The binder covers a surface of reverse rubrerythrin-1 made of two parts: a set of strands with their cysteine-bearing loops, and a neighbouring helical face that mixes charged and nonpolar side chains. All structures and binding outcomes here come from computer prediction, and none has been measured.

Target sequence: MLWRCTVCGMLHEGDAPPEKCPKCGAPAEKFVALTEEEAQKIYTSDRTNDIHMEIATLAAKIVKLAQEGIDINLDPPCVSLFKQAKDEAWVIKLRSKAEIAGHASRGKW

Starting binder, a helical minibinder of 78 residues: SERRREVRRFSLDNMKNFAENMEELYGKKGREFAEKQLELIIEDFFLIVDDDEPSIEFAMRILNNIFYHIEFAFLAAQ

The two are predicted to dock like this:
Amino acid sequence: MLWRCTVCGMLHEGDAPPEKCPKCGAPAEKFVALTEEEAQKIYTSDRTNDIHMEIATLAAKIVKLAQEGIDINLDPPCVSLFKQAKDEAWVIKLRSKAEIAGHASRGKW
Amino acid sequence: SERRREVRRFSLDNMKNFAENMEELYGKKGREFAEKQLELIIEDFFLIVDDDEPSIEFAMRILNNIFYHIEFAFLAAQ
């Protein structure tokens, strides 16, 4: 059974709410039980949310590496490739973050 | 930037509070588990949260997911 803190939105899995919210400290009375339908949306989206976060993380690492390559400035062909890699990875990162945000607004988070 | 500093401070304060709350709820083992898990993910967390467009709202949503999974994993292992 899923419970949601009405103060900060944190989820808790259990038969009852926790004595206090592990994130914000709100008391157990501030938790509401999710309906079976609401909980099912979260359970089915859990793996895809993890994938979106991992892809966003990997893309962010590509952006940082590409920027380092640009700053080294060895020669024009290398710099050109690093600029392309940076731009494309940044778009991937931004789109992955947008998917994460969209899931939260649709109760999948 | 000021927004970036705000998001970073918000995130670190929430991680500290989470670890303390895990101790209050589940004892020292709860806090130690939380601290270890946060240590493993903190660099990656800031790669996507502390970027060109920092947002408290986005950071809060990611932290809620991270904390949920850490608490769930701890309790499932008990």
């Amino acid at each position: 059974m899923l419970w949601r803190c009405t103060v900060c939105g944190m989820l808790h899995e259990g038969d009852a709410p926790p004595e206090k919210c592990p994130k914000c400290g709100a008391p157990a009375e501030k938790f509401v039980a999710l309906t079976e339908e609401e909980a099912q949306k979260i359970y089915t989206s859990d793996r895809t949310n993890d994938i979106h976060m991992e892809i966003a993380t990997l893309a962010a690492k590509i952006v940082k590496l590409a920027q380092e390559g640009i700053d080294i400035n060895l020669d024009p062909p290398c710099v050109s490739l690093f600029k392309q890699a940076k731009d494309e990875a940044w778009v991937i990162k931004l789109r992955s973050k947008a998917e994460i945000a969209g899931h939260a607004s649709r109760g999948k988070w | 930037s000021e927004r970036r500093r705000e998001v970073r401070r918000f995130s670190l304060d929430n991680m500290k509070n989470f670890a303390e709350n895990m101790e209050e709820l589940y004892g020292k083992k709860g806090r130690e588990f939380a601290e270890k898990q946060l240590e493993l993910i903190i660099e990656d967390f800031f790669l996507i949260v502390d970027d060109d467009e920092p947002s408290i709202e986005f950071a809060m949503r990611i932290l809620n997911n991270i904390f949920y999974h850490i608490e769930f994993a701890f309790l499932a292992a008990q």

Every swap is in the binder, and each mutant is compared with the parent, meaning the best design up to that point.

Owing to N21→R, the complex is predicted to weaken. In the binder's first helix, N21 hydrogen bonds to target K20 and the backbone of target P22, while resting against that proline. Arginine lies along target P22 through G25 and bonds to the backbone of target K23 instead, and binder L47 loses touch with target K64. The short amide probably fits this loop better, and it stays.

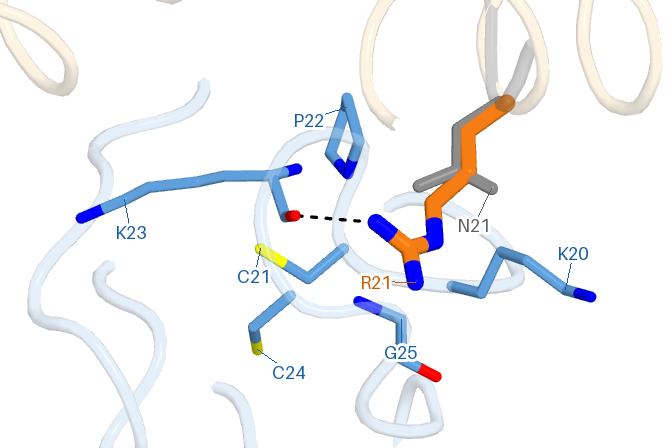
N21→R beside target K20 through G25, with the old side chain in gray, the new one in orange and target residues in blue. Throughout, dashed lines are the polar contacts of just the one model drawn; only those that persist from model to model count as bonds in the text.

I62→V appears to have no effect on predicted binding. I62, in the third helix, sits against target I100, whereas the smaller valine only grazes target M53. The site seems to tolerate losing a methyl group, but with nothing gained, the parent keeps isoleucine.

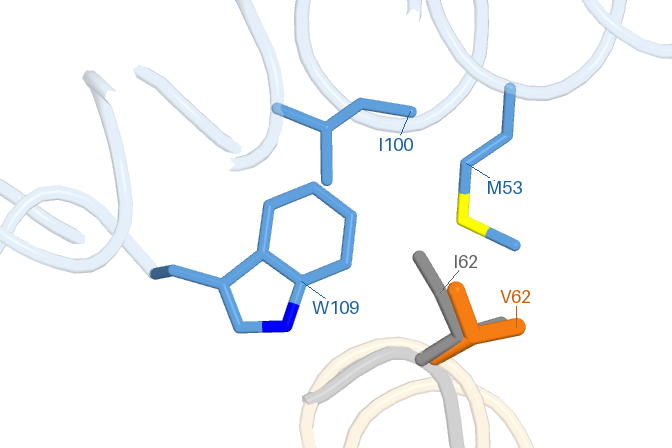
I62→V with target M53, I100 and W109.

With F67→D, modelled binding suffers. The third-helix phenylalanine leans on target M10 and K23. Aspartate still touches the methionine and forms a salt bridge with the lysine, but that pair probably cannot repay the lost nonpolar surface and the cost of putting a charge beside methionine. The swap is dropped.

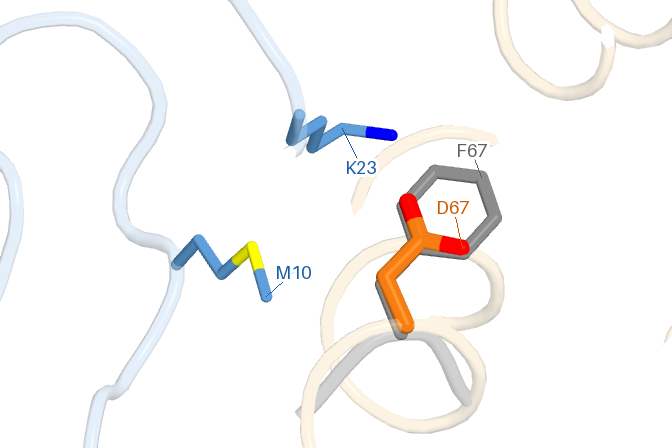
F67→D with target M10 and K23.

H69→K likely makes a better binder than the parent, going by the prediction. Histidine in the third helix hydrogen bonds to target D46, while lysine forms salt bridges with both D46 and D50 of the target. A longer, reliably positive side chain plausibly suits this acidic patch. Binder I48 also picks up contact with target M53, and this mutant becomes the parent.

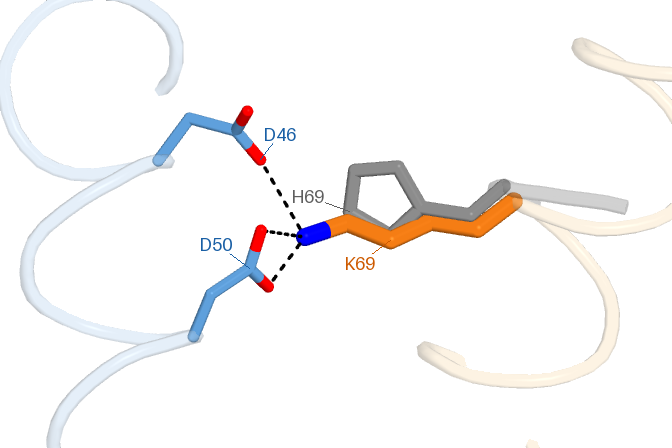
H69→K with target D46 and D50.

Against that parent, E71→Q is predicted to underperform. E71, in the third helix, both hydrogen bonds to target H12 and lies against it. Glutamine keeps the bond but rests on target P22. Elsewhere, binder I48 loses target M53, and binder R61 loses its backbone hydrogen bond with target W109. Either the missing charge or these shifts could be responsible, and glutamate stays.

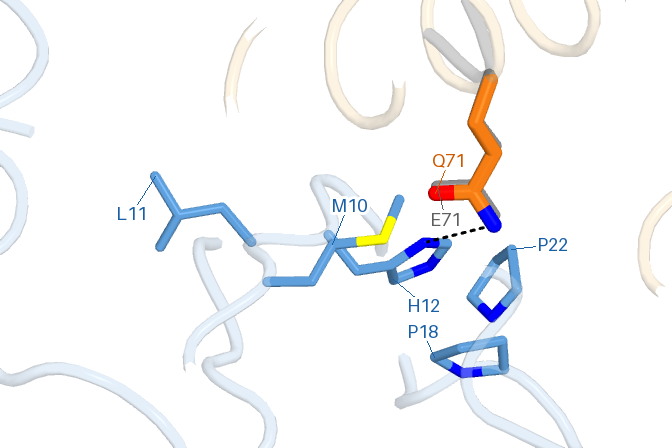
E71→Q with target H12, P22 and nearby residues.

The computed complex strengthens as a result of M60→D. This third-helix methionine only brushes target C8 and K23, whereas aspartate makes a salt bridge with that lysine. The likely advantage is that it adds a charge pair while giving up very little packing. D60 is carried forward.

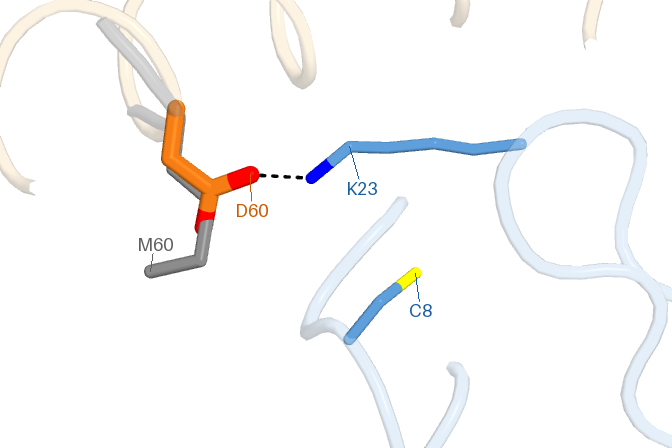
M60→D with target C8 and K23.

D52→E seems to leave predicted binding where it was. In this parent, D52 sits in the loop before the third helix and hardly reaches target W90 and K93. The longer glutamate forms a salt bridge with the lysine, but such pairs may bring little when water competes for them. The parent keeps aspartate.

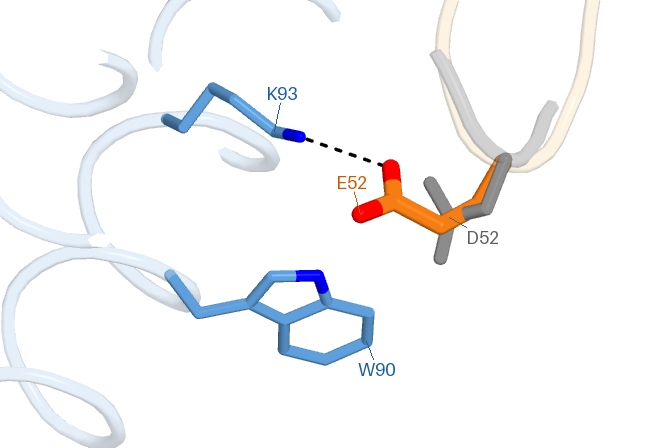
D52→E with target W90 and K93.

As for N17→R, modelled binding is unaffected. Asparagine and arginine alike only skim target P22 and K23 from the first helix, so the extra length and charge find no partner. The swap is not kept.

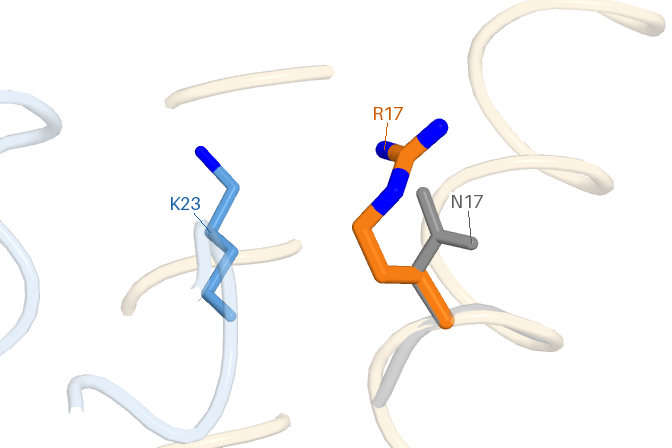
N17→R with target K23.

E24→Q gives a binder expected to be on par with the parent. The salt bridge from this first-helix position to target K20 becomes a hydrogen bond, which suggests that the charge is dispensable. The parent is unchanged.

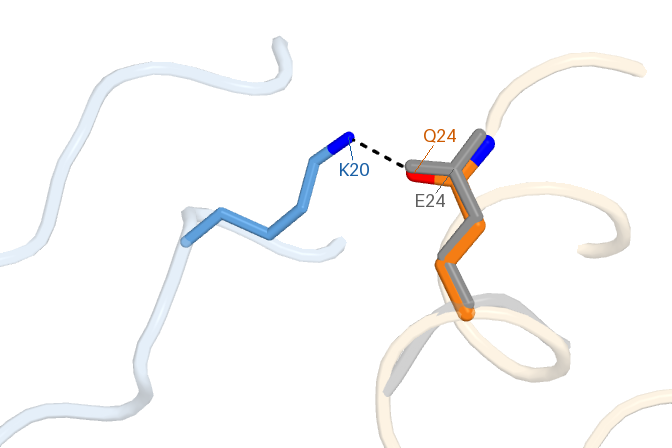
E24→Q with target K20.

Set against the same parent, E24→Y matches it in the prediction. Tyrosine gives up the salt bridge, lies against target E19 and K20, and hydrogen bonds to the former. Packing against target K20 also passes from binder L25 to binder N21. The rearrangement brings no net benefit and is not kept.

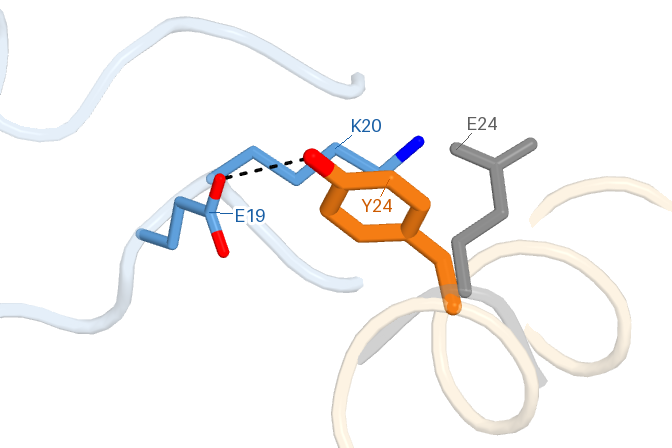
E24→Y with target E19 and K20.

After E24→N, the modelled complex holds as well as before. Asparagine has no lasting contact with the target, and binder N21 also loses its hydrogen bond to target K20. Taken with the glutamine and tyrosine mutants, this implies that the original salt bridge contributes little. E24 stays by default.

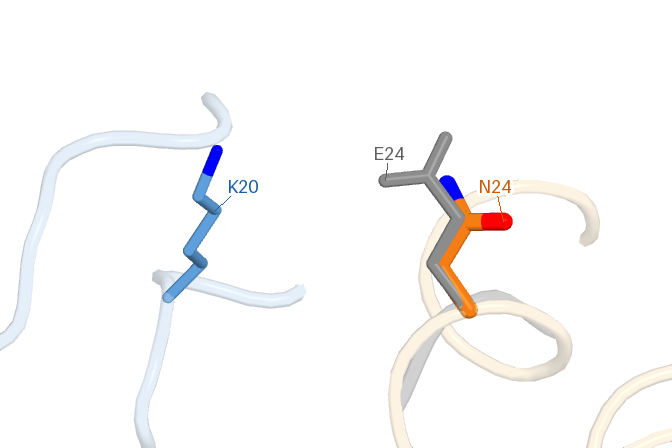
E24→N with target K20.

R61→Q appears to make no difference to predicted binding. Both residues, in the third helix, sit against target A104 and have a backbone hydrogen bond with target W109, though some contacts shuffle around binder L47 and I48. Arginine's charge looks unnecessary, but glutamine offers no advantage and is not adopted.

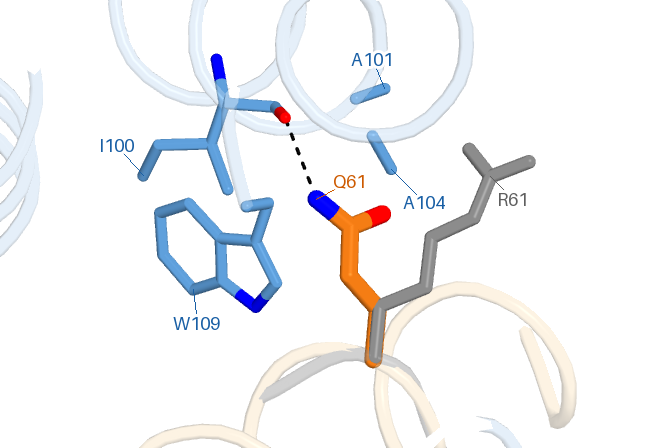
R61→Q with target I100, A101, A104 and W109.

In the case of R61→L, computed binding improves. Leucine keeps the same contact with target A104 and the same backbone bond with target W109, so the contacts alone do not explain the gain. Since glutamine also removes the charge without helping, the benefit may come from placing a nonpolar side chain in nonpolar surroundings. This mutant becomes the parent.

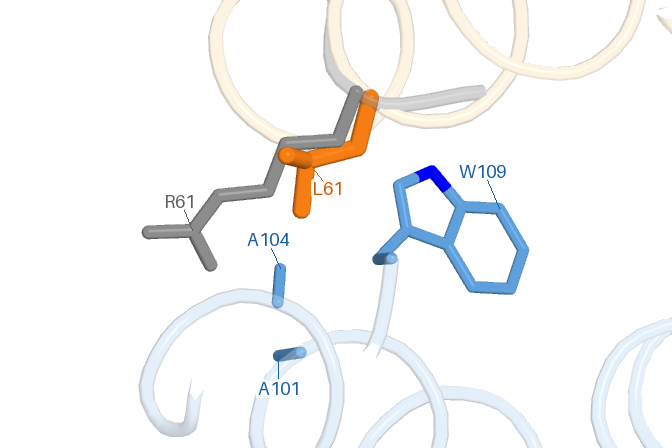
R61→L with target A101, A104 and W109.

L25→P is predicted to make a poorer binder than the parent. Leucine in the first helix nestles against target E19, K20 and P22, while proline holds no stable contact. Binder D52 also loses the salt bridge it makes with target K93 in this parent. Both lost packing and proline's tendency to disrupt helices could contribute, and leucine stays.

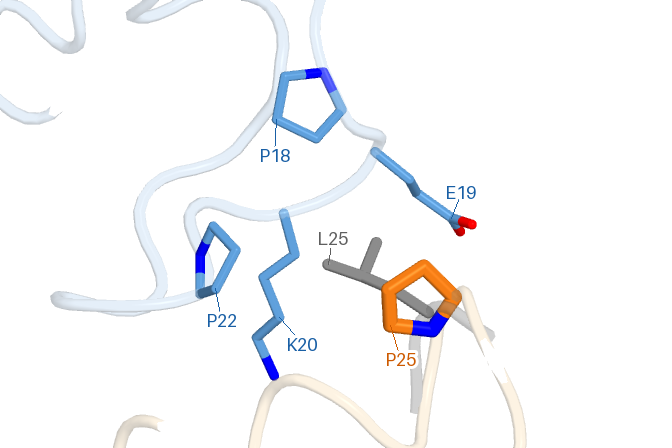
L25→P with target P18, E19, K20 and P22.

Compared with the parent, F67→V comes out level in modelled binding. Valine preserves the packing against target M10 and K23. Binder E71 gains contact with that methionine, and binder D52 loses its salt bridge. Given the earlier aspartate result, nonpolar character seems to matter more here than an aromatic ring. The parent keeps F67.

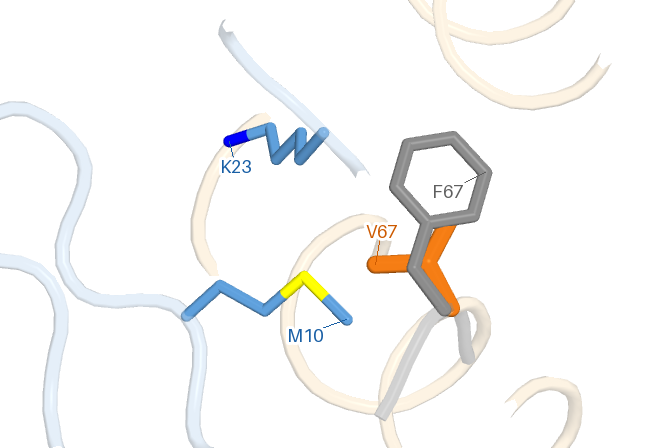
F67→V with target M10 and K23.

With D52→T, the complex is expected to remain as stable as before. Threonine loses the salt bridge to target K93 and only grazes target W90. Binder D51 also loses its pairing with that lysine, while binder L47 and D50 gain backbone hydrogen bonds to it, which may compensate. The swap is not carried forward.

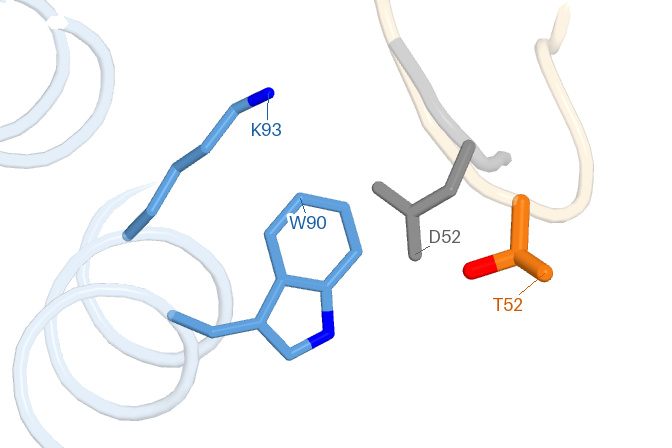
D52→T with target W90 and K93.

F72→R appears neither to help nor to hurt predicted binding. Near the end of the third helix, phenylalanine rests on target E13, whereas arginine pairs with target D46. This may be an even trade, particularly as binder K69 already engages that aspartate. F72 stays.

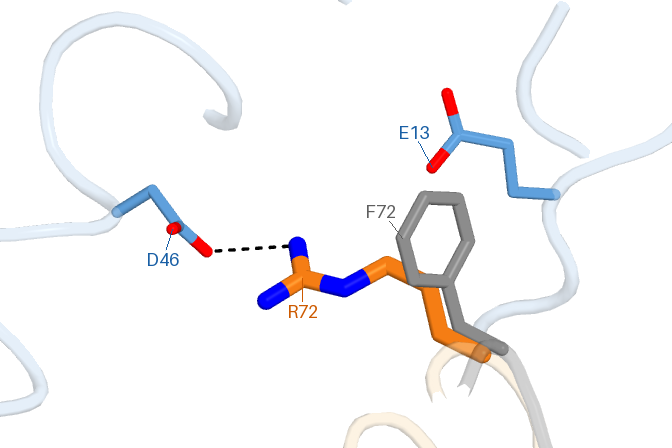
F72→R with target E13 and D46.

Turning to N14→E, computed binding is unchanged. The first-helix asparagine scarcely reaches target K23, and glutamate forms a salt bridge with it. That lysine is already paired with binder D60, so another acid may have little to add. The swap is left out.

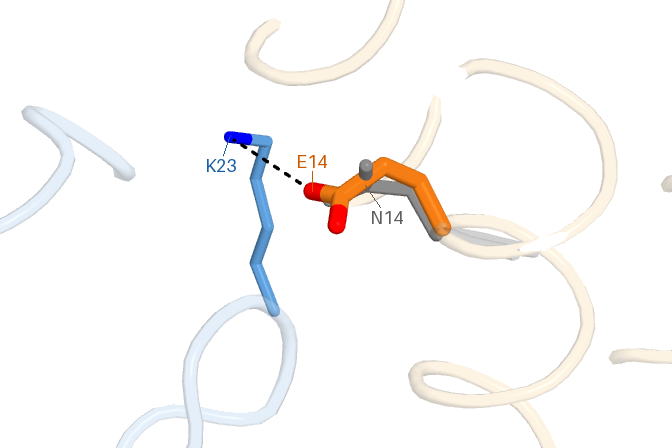
N14→E with target K23.

The best design overall combines H69→K, M60→D and R61→L. It is predicted to bind far better than the starting design, and its interface is modelled with confidence.

Final sequence: SERRREVRRFSLDNMKNFAENMEELYGKKGREFAEKQLELIIEDFFLIVDDDEPSIEFADLILNNIFYKIEFAFLAAQ

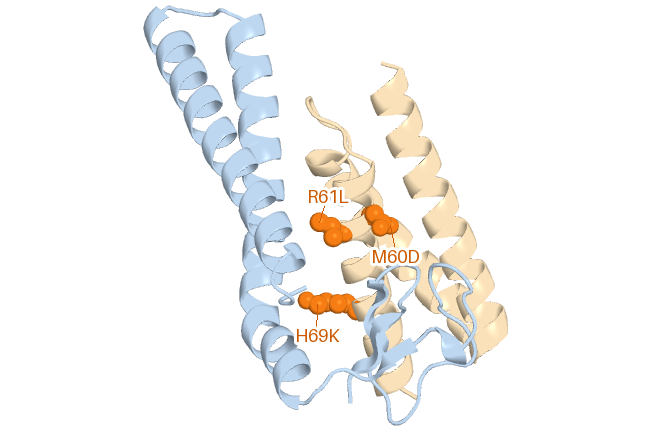
The whole final complex, with the target in pale blue, the binder in pale orange and the side chains that differ from the start as orange spheres.

For this target, the predictions favor a third helix that matches each patch it crosses: lysine at 69 for target D46 and D50, aspartate at 60 for target K23, and leucine at 61 beside target A104. They also favor a nonpolar residue at 67 against target M10, and glutamate over glutamine at 71 next to target H12. In the first helix, the preferred residues are a short amide at 21 and leucine at 25, both fitted to the loop around target P22. Binder D44, L47, I48, D51, F58, N64, N65 and Y68 also line the interface, but no mutant tests them.

Binder positions 14, 17, 24, 52, 62 and 72 tolerate the swaps tried, and a new salt bridge alone is no promise of better predicted binding. The changes the predictions argue against are arginine at 21, proline at 25, aspartate in place of the nonpolar contact at 67, and glutamine in place of the acid at 71.